Interviewer: The target is an acyl-CoA hydrolase from Archaea, possibly one domain of it, and the binder is a 67-residue minibinder.
Target sequence: MANEDQKSWKDSYTAIERLVLPPDTNIFNALYGGRLVEWIDNVASIVSFKHSRRRTVTGSMDSIFFLSQIRMGDIVTMKGRINYVGKTTMEIEVDVFSEESLTGERKFATKAYLTYVAIDQNGKATSVPRLKLETEDDKRRFKEGEERSRERTAKLNSVKEEAKAYDLS
Starting binder sequence: GWRLRMFRDLDEDLVIYILPRIDEETGKEYTQLYIRRNGKTKLFTFDADGNLIAKADDPSLKEVLNS

Predicted complex (target, then binder):
Amino acid sequence: MANEDQKSWKDSYTAIERLVLPPDTNIFNALYGGRLVEWIDNVASIVSFKHSRRRTVTGSMDSIFFLSQIRMGDIVTMKGRINYVGKTTMEIEVDVFSEESLTGERKFATKAYLTYVAIDQNGKATSVPRLKLETEDDKRRFKEGEERSRERTAKLNSVKEEAKAYDLS
Amino acid sequence: GWRLRMFRDLDEDLVIYILPRIDEETGKEYTQLYIRRNGKTKLFTFDADGNLIAKADDPSLKEVLNS
């Protein structure tokens, strides 16, 4: 009966820092967008593991536009927090900051929302623990995440209908 | 700016990446759609009006994301 409030977002919170190295960058010493997505996905996957203790797969990504370039030598900090859970799904927000290493000047770089799906040993979606909502901020994040979840479902259905017109066999 | 959106449908073995782009020389917007379904991958490019202007088979996801 009381298992509906099984875990706090703090139980799965994950923060990772990375130094941007030459292999991470293009010829202009800017961090590749795809590398940053890989790092963001990794942080969110860890959050999903800690919350569900199941195998998980990425179900969606809602990336926010880069406003400034992240450069070789910068420190990238990524903070992953679970906002919302459905029956088998988890929405994780990853907040991304960059820091100039010699001055310590820090900037907000982007925010991403990712959805992860818990799966069983057969690859089928399986249930996840409920999220404890203790503060007004917790409740607001949950409500907003629920709204984003509905938008994602509608968008996926729309994109699939359009894809049929392009004969994607 | 660099943006993406991604969806997965487990039942259909489908992954879709949507990549809004801006051509640096012209400033014109275009959109790339990277699709993997049942192990087969394709890249479609659309102009701002939604017209298909290019497609490619077996694109590198890494190169698409890092372009």
How does the starting design sit?

Designer: Structures and binding effects here are all computed predictions; none has been measured. In the model, the binder's first strand lies along the target's strand residues Thr58 to Asp62 and the neighboring Ser63. Backbone hydrogen bonds link binder Leu4, Met6 and Arg8 to target Ser63, Met61 and Gly59. Binder Phe7 packs on target Arg152, Lys155 and Leu156. The binder's other strands reach the target's C-terminal stretch, where Phe44 and Ile35 pack on Leu168 and Phe46 on Tyr166. The binder's helix ends near target Tyr32 and Gly34. This design is the first current lead.

Interviewer: Take I16A first, on the binder's second strand. What does that mutation do?

Designer: Computed binding goes down sharply, so the lead stays. Ile16 packs on the target's Val159 in the lead. With alanine, the model no longer places the binder with confidence, so new contacts can't be read. The likely reason is lost greasy bulk against a greasy neighbor.

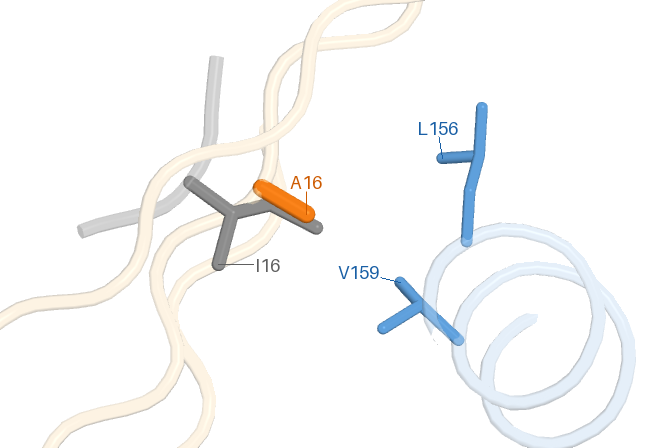
I16A on the binder, with the old side chain gray, the new one orange, and target residues Leu156 and Val159 blue. The close-ups each come from a single predicted structure, whose polar contacts are dashed; a bond that most other predictions lack is treated as absent in the text.

Interviewer: The next mutant combines W2G and I35A with F44L and N66D. How does it rank?

Designer: It ranks lower than the current lead, which is kept. Trp2, on the first strand, packs on target Gly33 and Val37; glycine there makes no lasting contact. Ala35 and Leu44 still touch Leu168, and Asp66 keeps Asn66's packing on Tyr32 and its hydrogen bond to the backbone of Gly34. The missing tryptophan surface may contribute, but four mutations came together and none can be blamed alone.

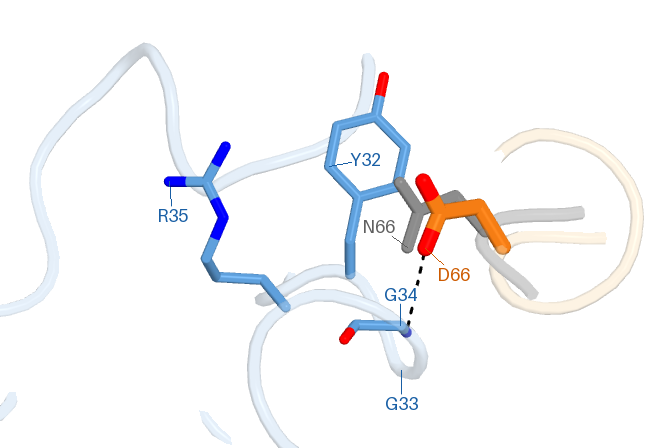
N66D at the end of the binder's helix, near target residues Tyr32, Gly33, Gly34 and Arg35.

Interviewer: What about R3M, L10Q, E12R and R37I together?

Designer: This mutant scores far below the lead and is dropped. In the lead, Arg3 packs on target Phe65, Leu10 on Val57 and Val117, and Glu12 forms a salt bridge with Lys160; Arg37 has no steady contact. The mutant's placement is too uncertain to read. One plausible factor is E12R, which sets a positive charge where the lead's negative one meets a lysine, though the group hides each mutation's share.

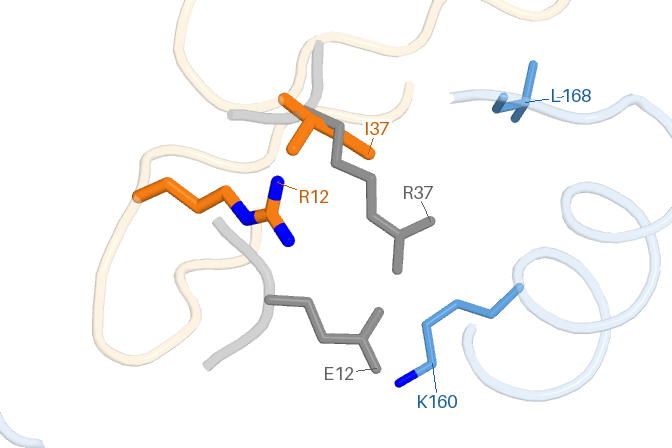
E12R and R37I laid onto the earlier design's pose, with target residues Lys160 and Leu168.

Interviewer: And L65H alone, on the binder's helix?

Designer: It is predicted to weaken binding greatly, and the lead is unchanged. Leu65's recorded contact is a backbone hydrogen bond to target Gly34, which any residue could in principle make. That contact doesn't explain so large a drop, and the mutant has no trustworthy pose to consult.

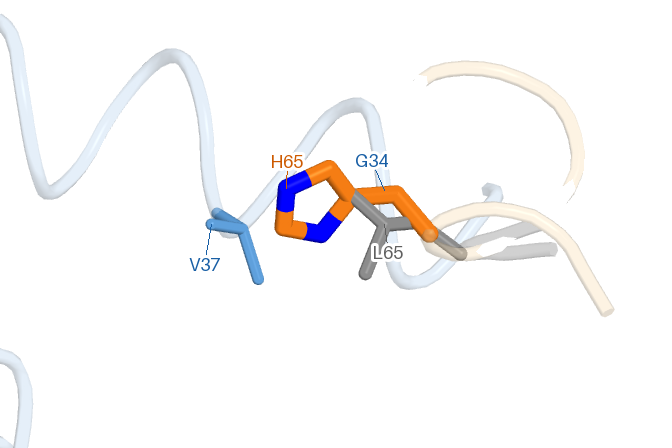
L65H on the binder's helix, with target residues Gly34 and Val37.

Interviewer: R3K keeps the positive charge on the first strand. Does it matter?

Designer: Computed binding stays about level, so the mutation isn't adopted. Arg3 packs on target Phe65, while Lys3 packs on Ile64 next door. Keeping a long, positively charged side chain probably accounts for the small effect.

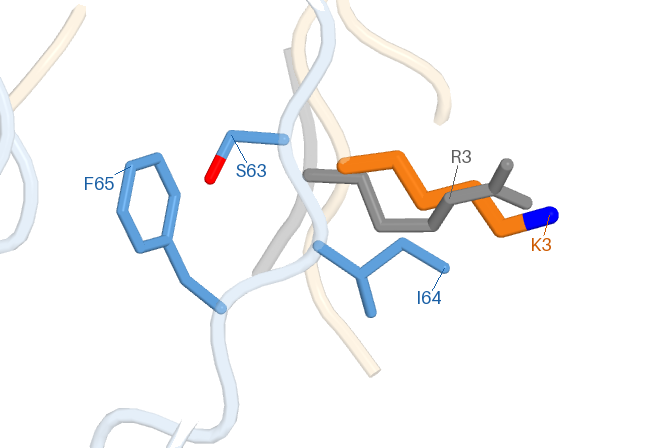
R3K on the binder's first strand, with target residues Ser63, Ile64 and Phe65.

Interviewer: Now W2M, R5K, F7V and I35F in one mutant. Where does that land?

Designer: Far lower in the ranking, and the lead holds. Met2 packs on target Gly33 and Phe65 and gains a backbone hydrogen bond to Phe65. Lys5 keeps the salt bridge with Asp62 but loses the one with Glu151, and sits near the like-charged Lys155. Val7 touches only Leu156, where Phe7 also covers Arg152 and Lys155. Phe35 moves from Leu168 to Ala163. The smaller side chain at 7 may cost contact area, but the mutations aren't separated.

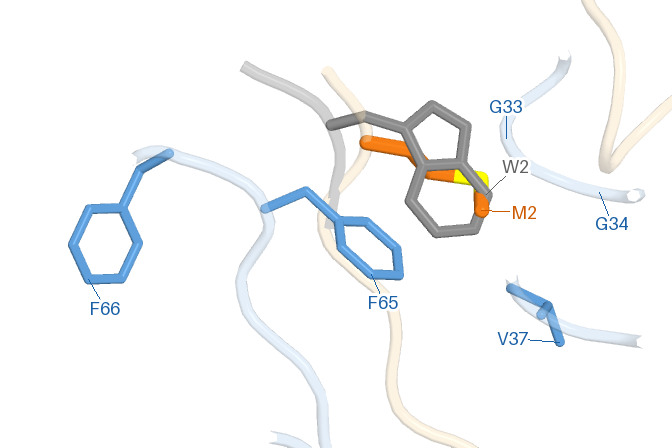
W2M on the binder's first strand, with target residues Gly33, Gly34, Val37, Phe65 and Phe66.

Interviewer: What of M6V, F7M, I16V and F46L, all swaps between greasy residues?

Designer: Together they are predicted to diminish binding severely, so none is kept. Met6 packs on target Thr58, Ser60 and Met61, Phe7 on the Arg152 to Leu156 patch, Ile16 on Val159 and Phe46 on Tyr166. No reliable pose emerges for the mutant. Greasiness alone may not be enough if size and shape also count, but which swap does the damage is unknown.

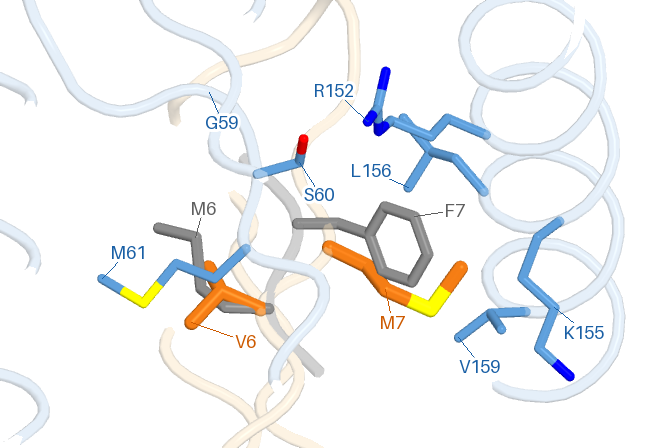
M6V and F7M laid onto the earlier design's pose, with target residues Gly59, Ser60, Met61, Arg152, Lys155, Leu156 and Val159.

Interviewer: N66L, by itself at the helix end?

Designer: This one scores below the lead, which remains in place. Asn66 packs on target Tyr32 and hydrogen-bonds to the backbone of Gly34. Leu66 keeps the packing but not the hydrogen bond, since its side chain is nonpolar. That loss is the likeliest cause.

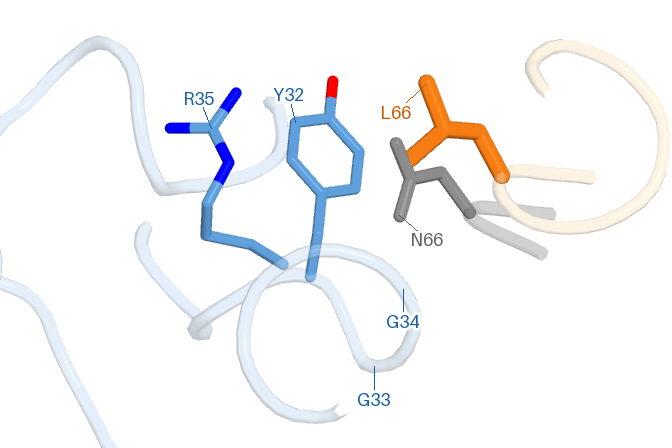
N66L on the binder's helix, with target residues Tyr32, Gly33, Gly34 and Arg35.

Interviewer: Then E12P, in the loop after the first strand?

Designer: A steep fall in computed binding, and the lead stands. Glu12 forms a salt bridge with target Lys160, and proline has no charge to replace it. Proline also restricts the backbone, which may add to the harm, but the mutant's pose is too unsure to show how.

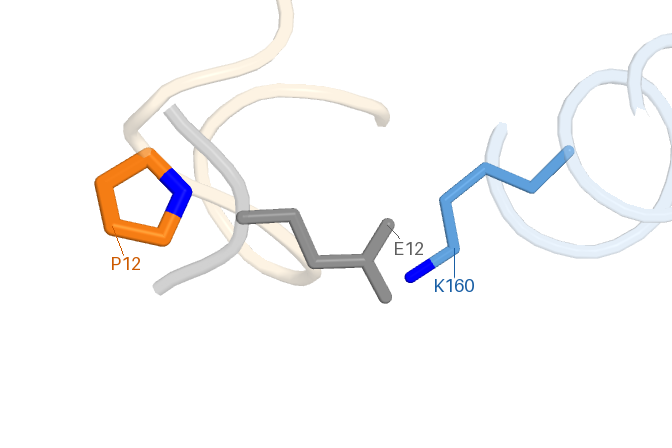
E12P laid onto the earlier design's pose, with target residue Lys160.

Interviewer: How do F7M, R8E, R37E and L65N fare as a set?

Designer: The set ranks far lower, and the lead is retained. Arg8's side chain hydrogen-bonds to the backbone of target Thr58, while its own backbone pairs with Gly59. Phe7 covers Arg152, Lys155 and Leu156, and Leu65 has its backbone bond to Gly34. The mutant can't be placed confidently. Reversing the charge at 8 may hurt, yet the drop belongs to all four mutations jointly.

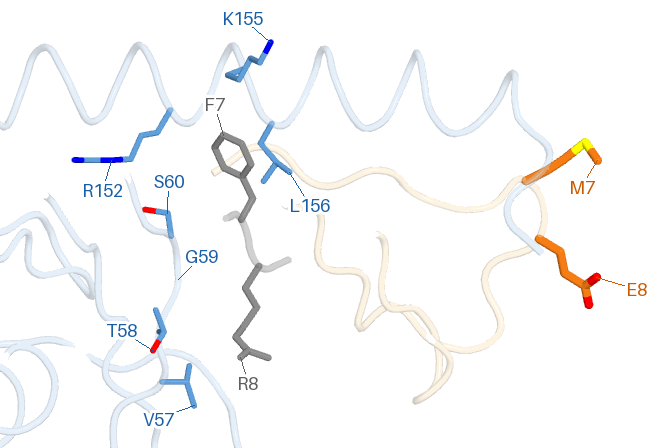
F7M and R8E laid onto the earlier design's pose, with target residues Val57, Thr58, Gly59, Ser60, Arg152, Lys155 and Leu156.

Interviewer: And L10I, R37Q, L65Q and N66S?

Designer: That mutant is predicted to weaken binding, so the lead doesn't change. Ile10 packs on target Val57 and Val117 just as Leu10 does, and position 37 touches nothing steadily either way. At the helix end, Gln65 and Ser66 have no steady contacts, so the hydrogen bonds to Gly34 are gone. New contacts elsewhere, including Lys42 on Asp167, don't make up for it. Losing the helix's hold is a reasonable suspect, shared between two mutations.

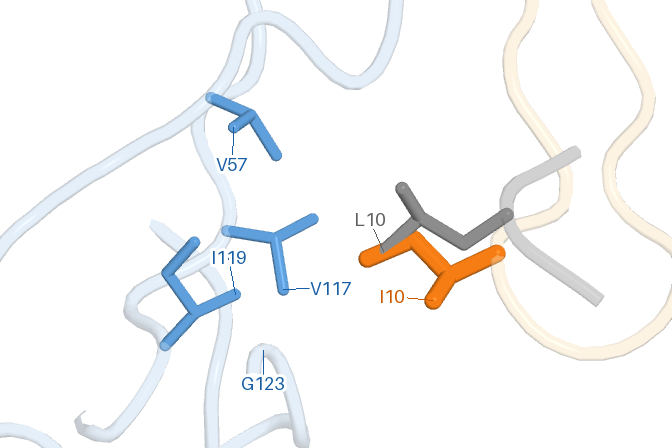
L10I on the binder, with target residues Val57, Val117, Ile119 and Gly123.

Interviewer: Next come R8W, D9E, I35V and F46Y.

Designer: Computed binding drops a long way, and the lead survives. Asp9 forms a salt bridge with target Lys160, and glutamate would keep that charge. Tryptophan at 8 can't keep arginine's positive charge, which may matter beside Thr58 and Gly59. With no dependable pose and changes at 35 and 46 too, that stays a guess.

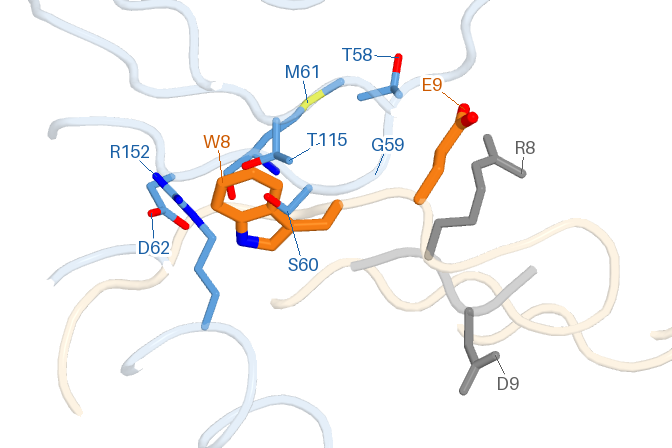
R8W and D9E laid onto the earlier design's pose, with target residues Thr58, Gly59, Ser60, Met61, Asp62, Thr115 and Arg152.

Interviewer: M6L is a modest change on the first strand. Is it tolerated?

Designer: No, it scores far below the lead, which stays. Met6 packs on target Thr58, Ser60 and Met61, with a backbone hydrogen bond to Met61. Leucine is also greasy but differently shaped, so the fit here may be demanding. The model gives no confident pose to test that.

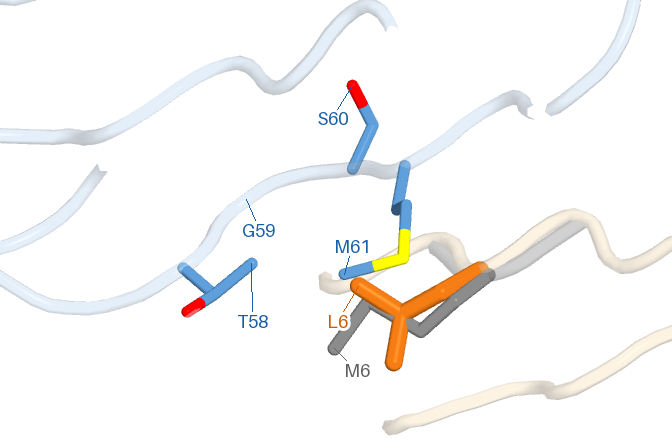
M6L on the binder's first strand, with target residues Thr58, Gly59, Ser60 and Met61.

Interviewer: What happens with G1V, F7E, I35M and L65V?

Designer: They are predicted to cut binding heavily, and nothing carries over. Gly1 only grazes target Phe65 and Phe66, whereas Phe7 packs on Arg152, Lys155 and Leu156. Glutamate could attract the two positive residues but gives up the aromatic surface, a possible cost. The pose is unreliable, and the four effects can't be split.

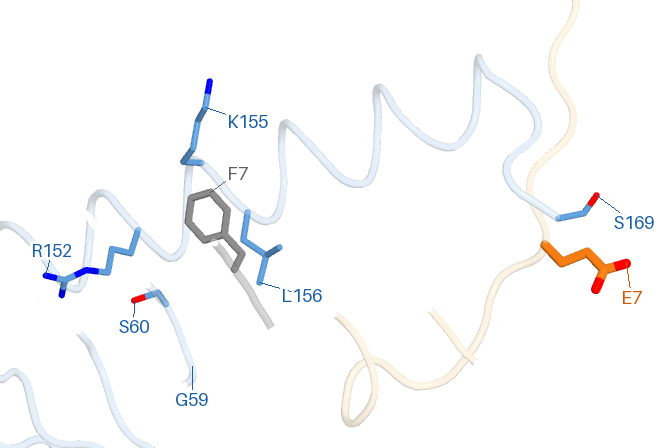
F7E laid onto the earlier design's pose, with target residues Gly59, Ser60, Arg152, Lys155, Leu156 and Ser169.

Interviewer: L33K puts a charge on the third strand. What does the prediction say?

Designer: Computed binding goes up, and this mutant becomes the current lead. Leu33 has no steady target contact; Lys33 forms a salt bridge with the target's Glu162. Opposite charges meeting where nothing met before is the simplest explanation. Trp2 also gains a backbone hydrogen bond to Phe65, and Asp9 now packs on Lys160.

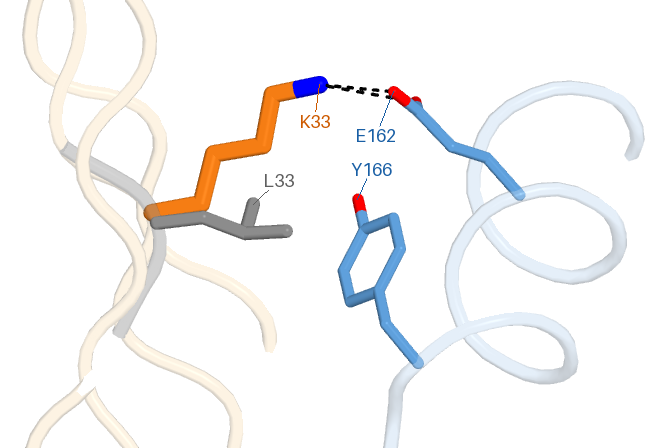
L33K on the binder's third strand, with target residues Glu162 and Tyr166.

Interviewer: Building on L33K, what do R5K, R8Y, E12D and I35Y add?

Designer: The combination ranks lower, so the L33K design remains the lead. Lys5 forms a salt bridge with target Asp62, and Tyr35 hydrogen-bonds to Glu162. Tyr8 packs on Val57, Thr58 and Gly59 but lacks Arg8's side-chain bond to the Thr58 backbone. Asp12 keeps the salt bridge with Lys160 without the packing, and Leu10 lets go of Val57 and Val117. Those losses may outweigh the gains, with no single mutation identified as the cause.

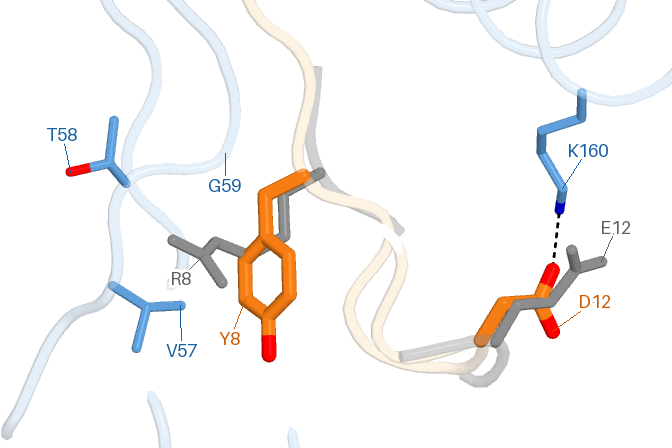
R8Y and E12D on the binder, with target residues Val57, Thr58, Gly59 and Lys160.

Interviewer: M6Y offers a larger, aromatic side chain at position 6. Does that help?

Designer: It is predicted to weaken binding greatly, and the lead stays put. Tyr6 actually touches more of the target, packing on Thr58, Gly59, Ser60 and Met61 and keeping the backbone bond to Met61. Elsewhere, Arg8 loses its bond to the Thr58 backbone and Arg37 its salt bridge with Asp167. The larger ring may disturb its surroundings, but the contacts don't fully explain so big a fall.

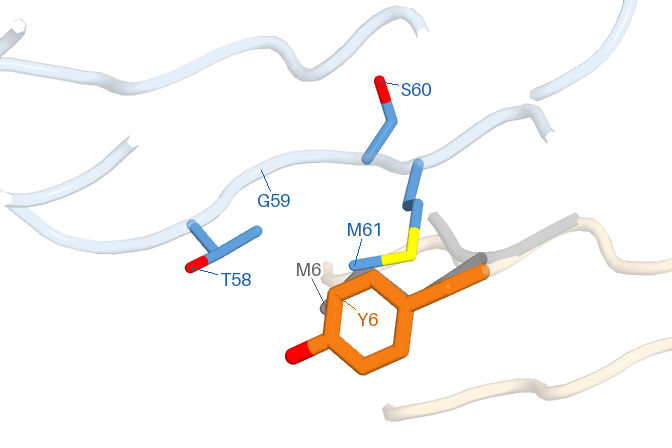
M6Y on the binder's first strand, with target residues Thr58, Gly59, Ser60 and Met61.

Interviewer: Now W2F, R3E, R5N and K62M, again on the L33K design?

Designer: This mutant scores above the lead and replaces it, with all four mutations carried forward. Phe2 packs on target Gly33, Val37 and Phe66, with a backbone hydrogen bond to Phe66. Glu3 packs on Phe65, giving up Arg3's salt bridge with Asp62. Asn5 hydrogen-bonds to Ser63, both side chain and backbone, where Arg5 sat near like-charged Lys155. Met62 packs on Gly34. Relief from that like charge may help, but the gain belongs to the group.

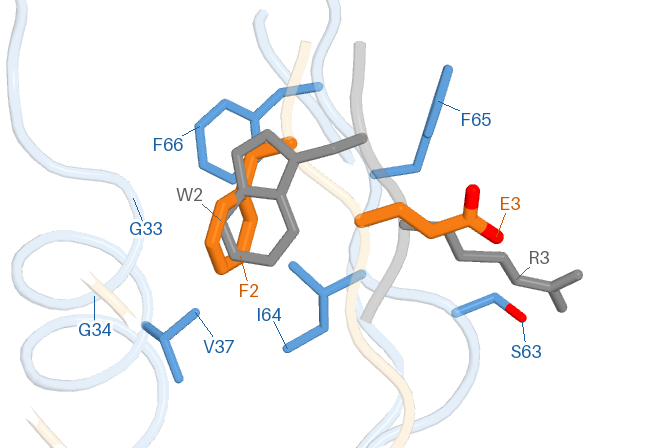
W2F and R3E on the binder's first strand, with target residues Gly33, Gly34, Val37, Ser63, Ile64, Phe65 and Phe66.

Interviewer: And on top of that, R8L, L10I, R37Y and F46Y?

Designer: Computed binding falls far, and the lead is kept. Leu8 still packs on target Val57 and Gly59 but loses Arg8's side-chain bond to the Thr58 backbone. Tyr37 packs on Lys164 and Leu168 without Arg37's hydrogen bonds to the backbone of Ala163 and Tyr166. Ile10 adds packing on Val57, and Tyr46 adds a hydrogen bond to Tyr166. The lost polar contacts of the two arginines are a likely factor, though the mutations remain entangled.

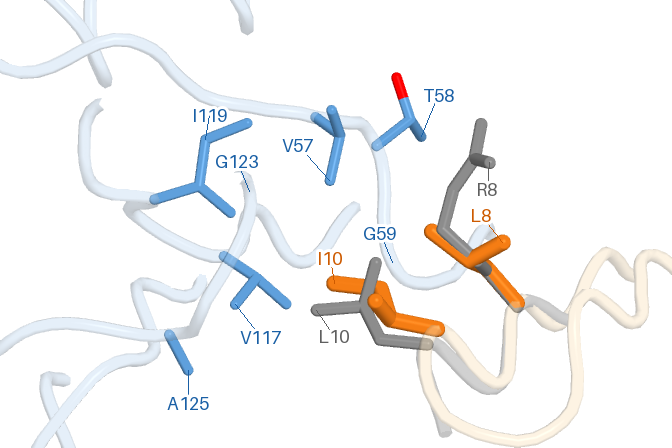
R8L and L10I on the binder, with target residues Val57, Thr58, Gly59, Val117, Ile119, Gly123 and Ala125.

Interviewer: So which design finishes on top?

Designer: The one carrying L33K plus W2F, R3E, R5N and K62M. It ranks far higher than the starting design, and its predicted interface is confident.
Final binder sequence: GFELNMFRDLDEDLVIYILPRIDEETGKEYTQKYIRRNGKTKLFTFDADGNLIAKADDPSLMEVLNS

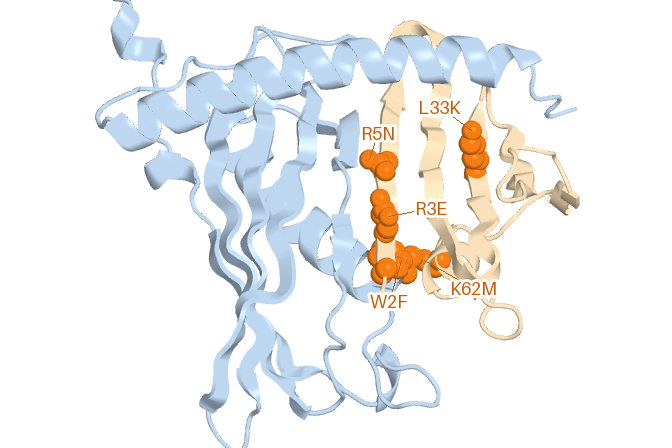
The whole final complex, with the target pale blue, the binder pale orange, and the side chains that differ from the start shown as orange spheres.

Interviewer: What does this target want from a binder, then?

Designer: The predictions favor a first strand that pairs with target residues 59 to 64 and keeps methionine at position 6. Leucine and tyrosine each fail there alone, and valine fails within a group. Ile16 should keep its bulk against Val159, since alanine alone is costly.

Polar contacts need matching partners. Lysine at 33, facing Glu162, is the clearest gain because it was tested alone. An acidic residue at 12 suits Lys160, and proline there is best avoided. Asn66 is favored for its bond to the Gly34 backbone, which leucine can't make. Leu65 is also worth keeping, although its contacts don't say why histidine does so badly.

Other lessons are softer, because the mutations came in groups. Phe7 and Arg8 look worth preserving: every replacement tried sits in a losing mutant. Phenylalanine at 2 and asparagine at 5 belong to the winning group, while glycine or methionine at 2 and lysine at 5 appear only in losing ones. Position 3 seems more forgiving, with lysine about neutral and glutamate part of the winning group. Near the target's C-terminal stretch, the predictions favor keeping Ile35, Arg37 and Phe46, since no group that changes them improves on its lead.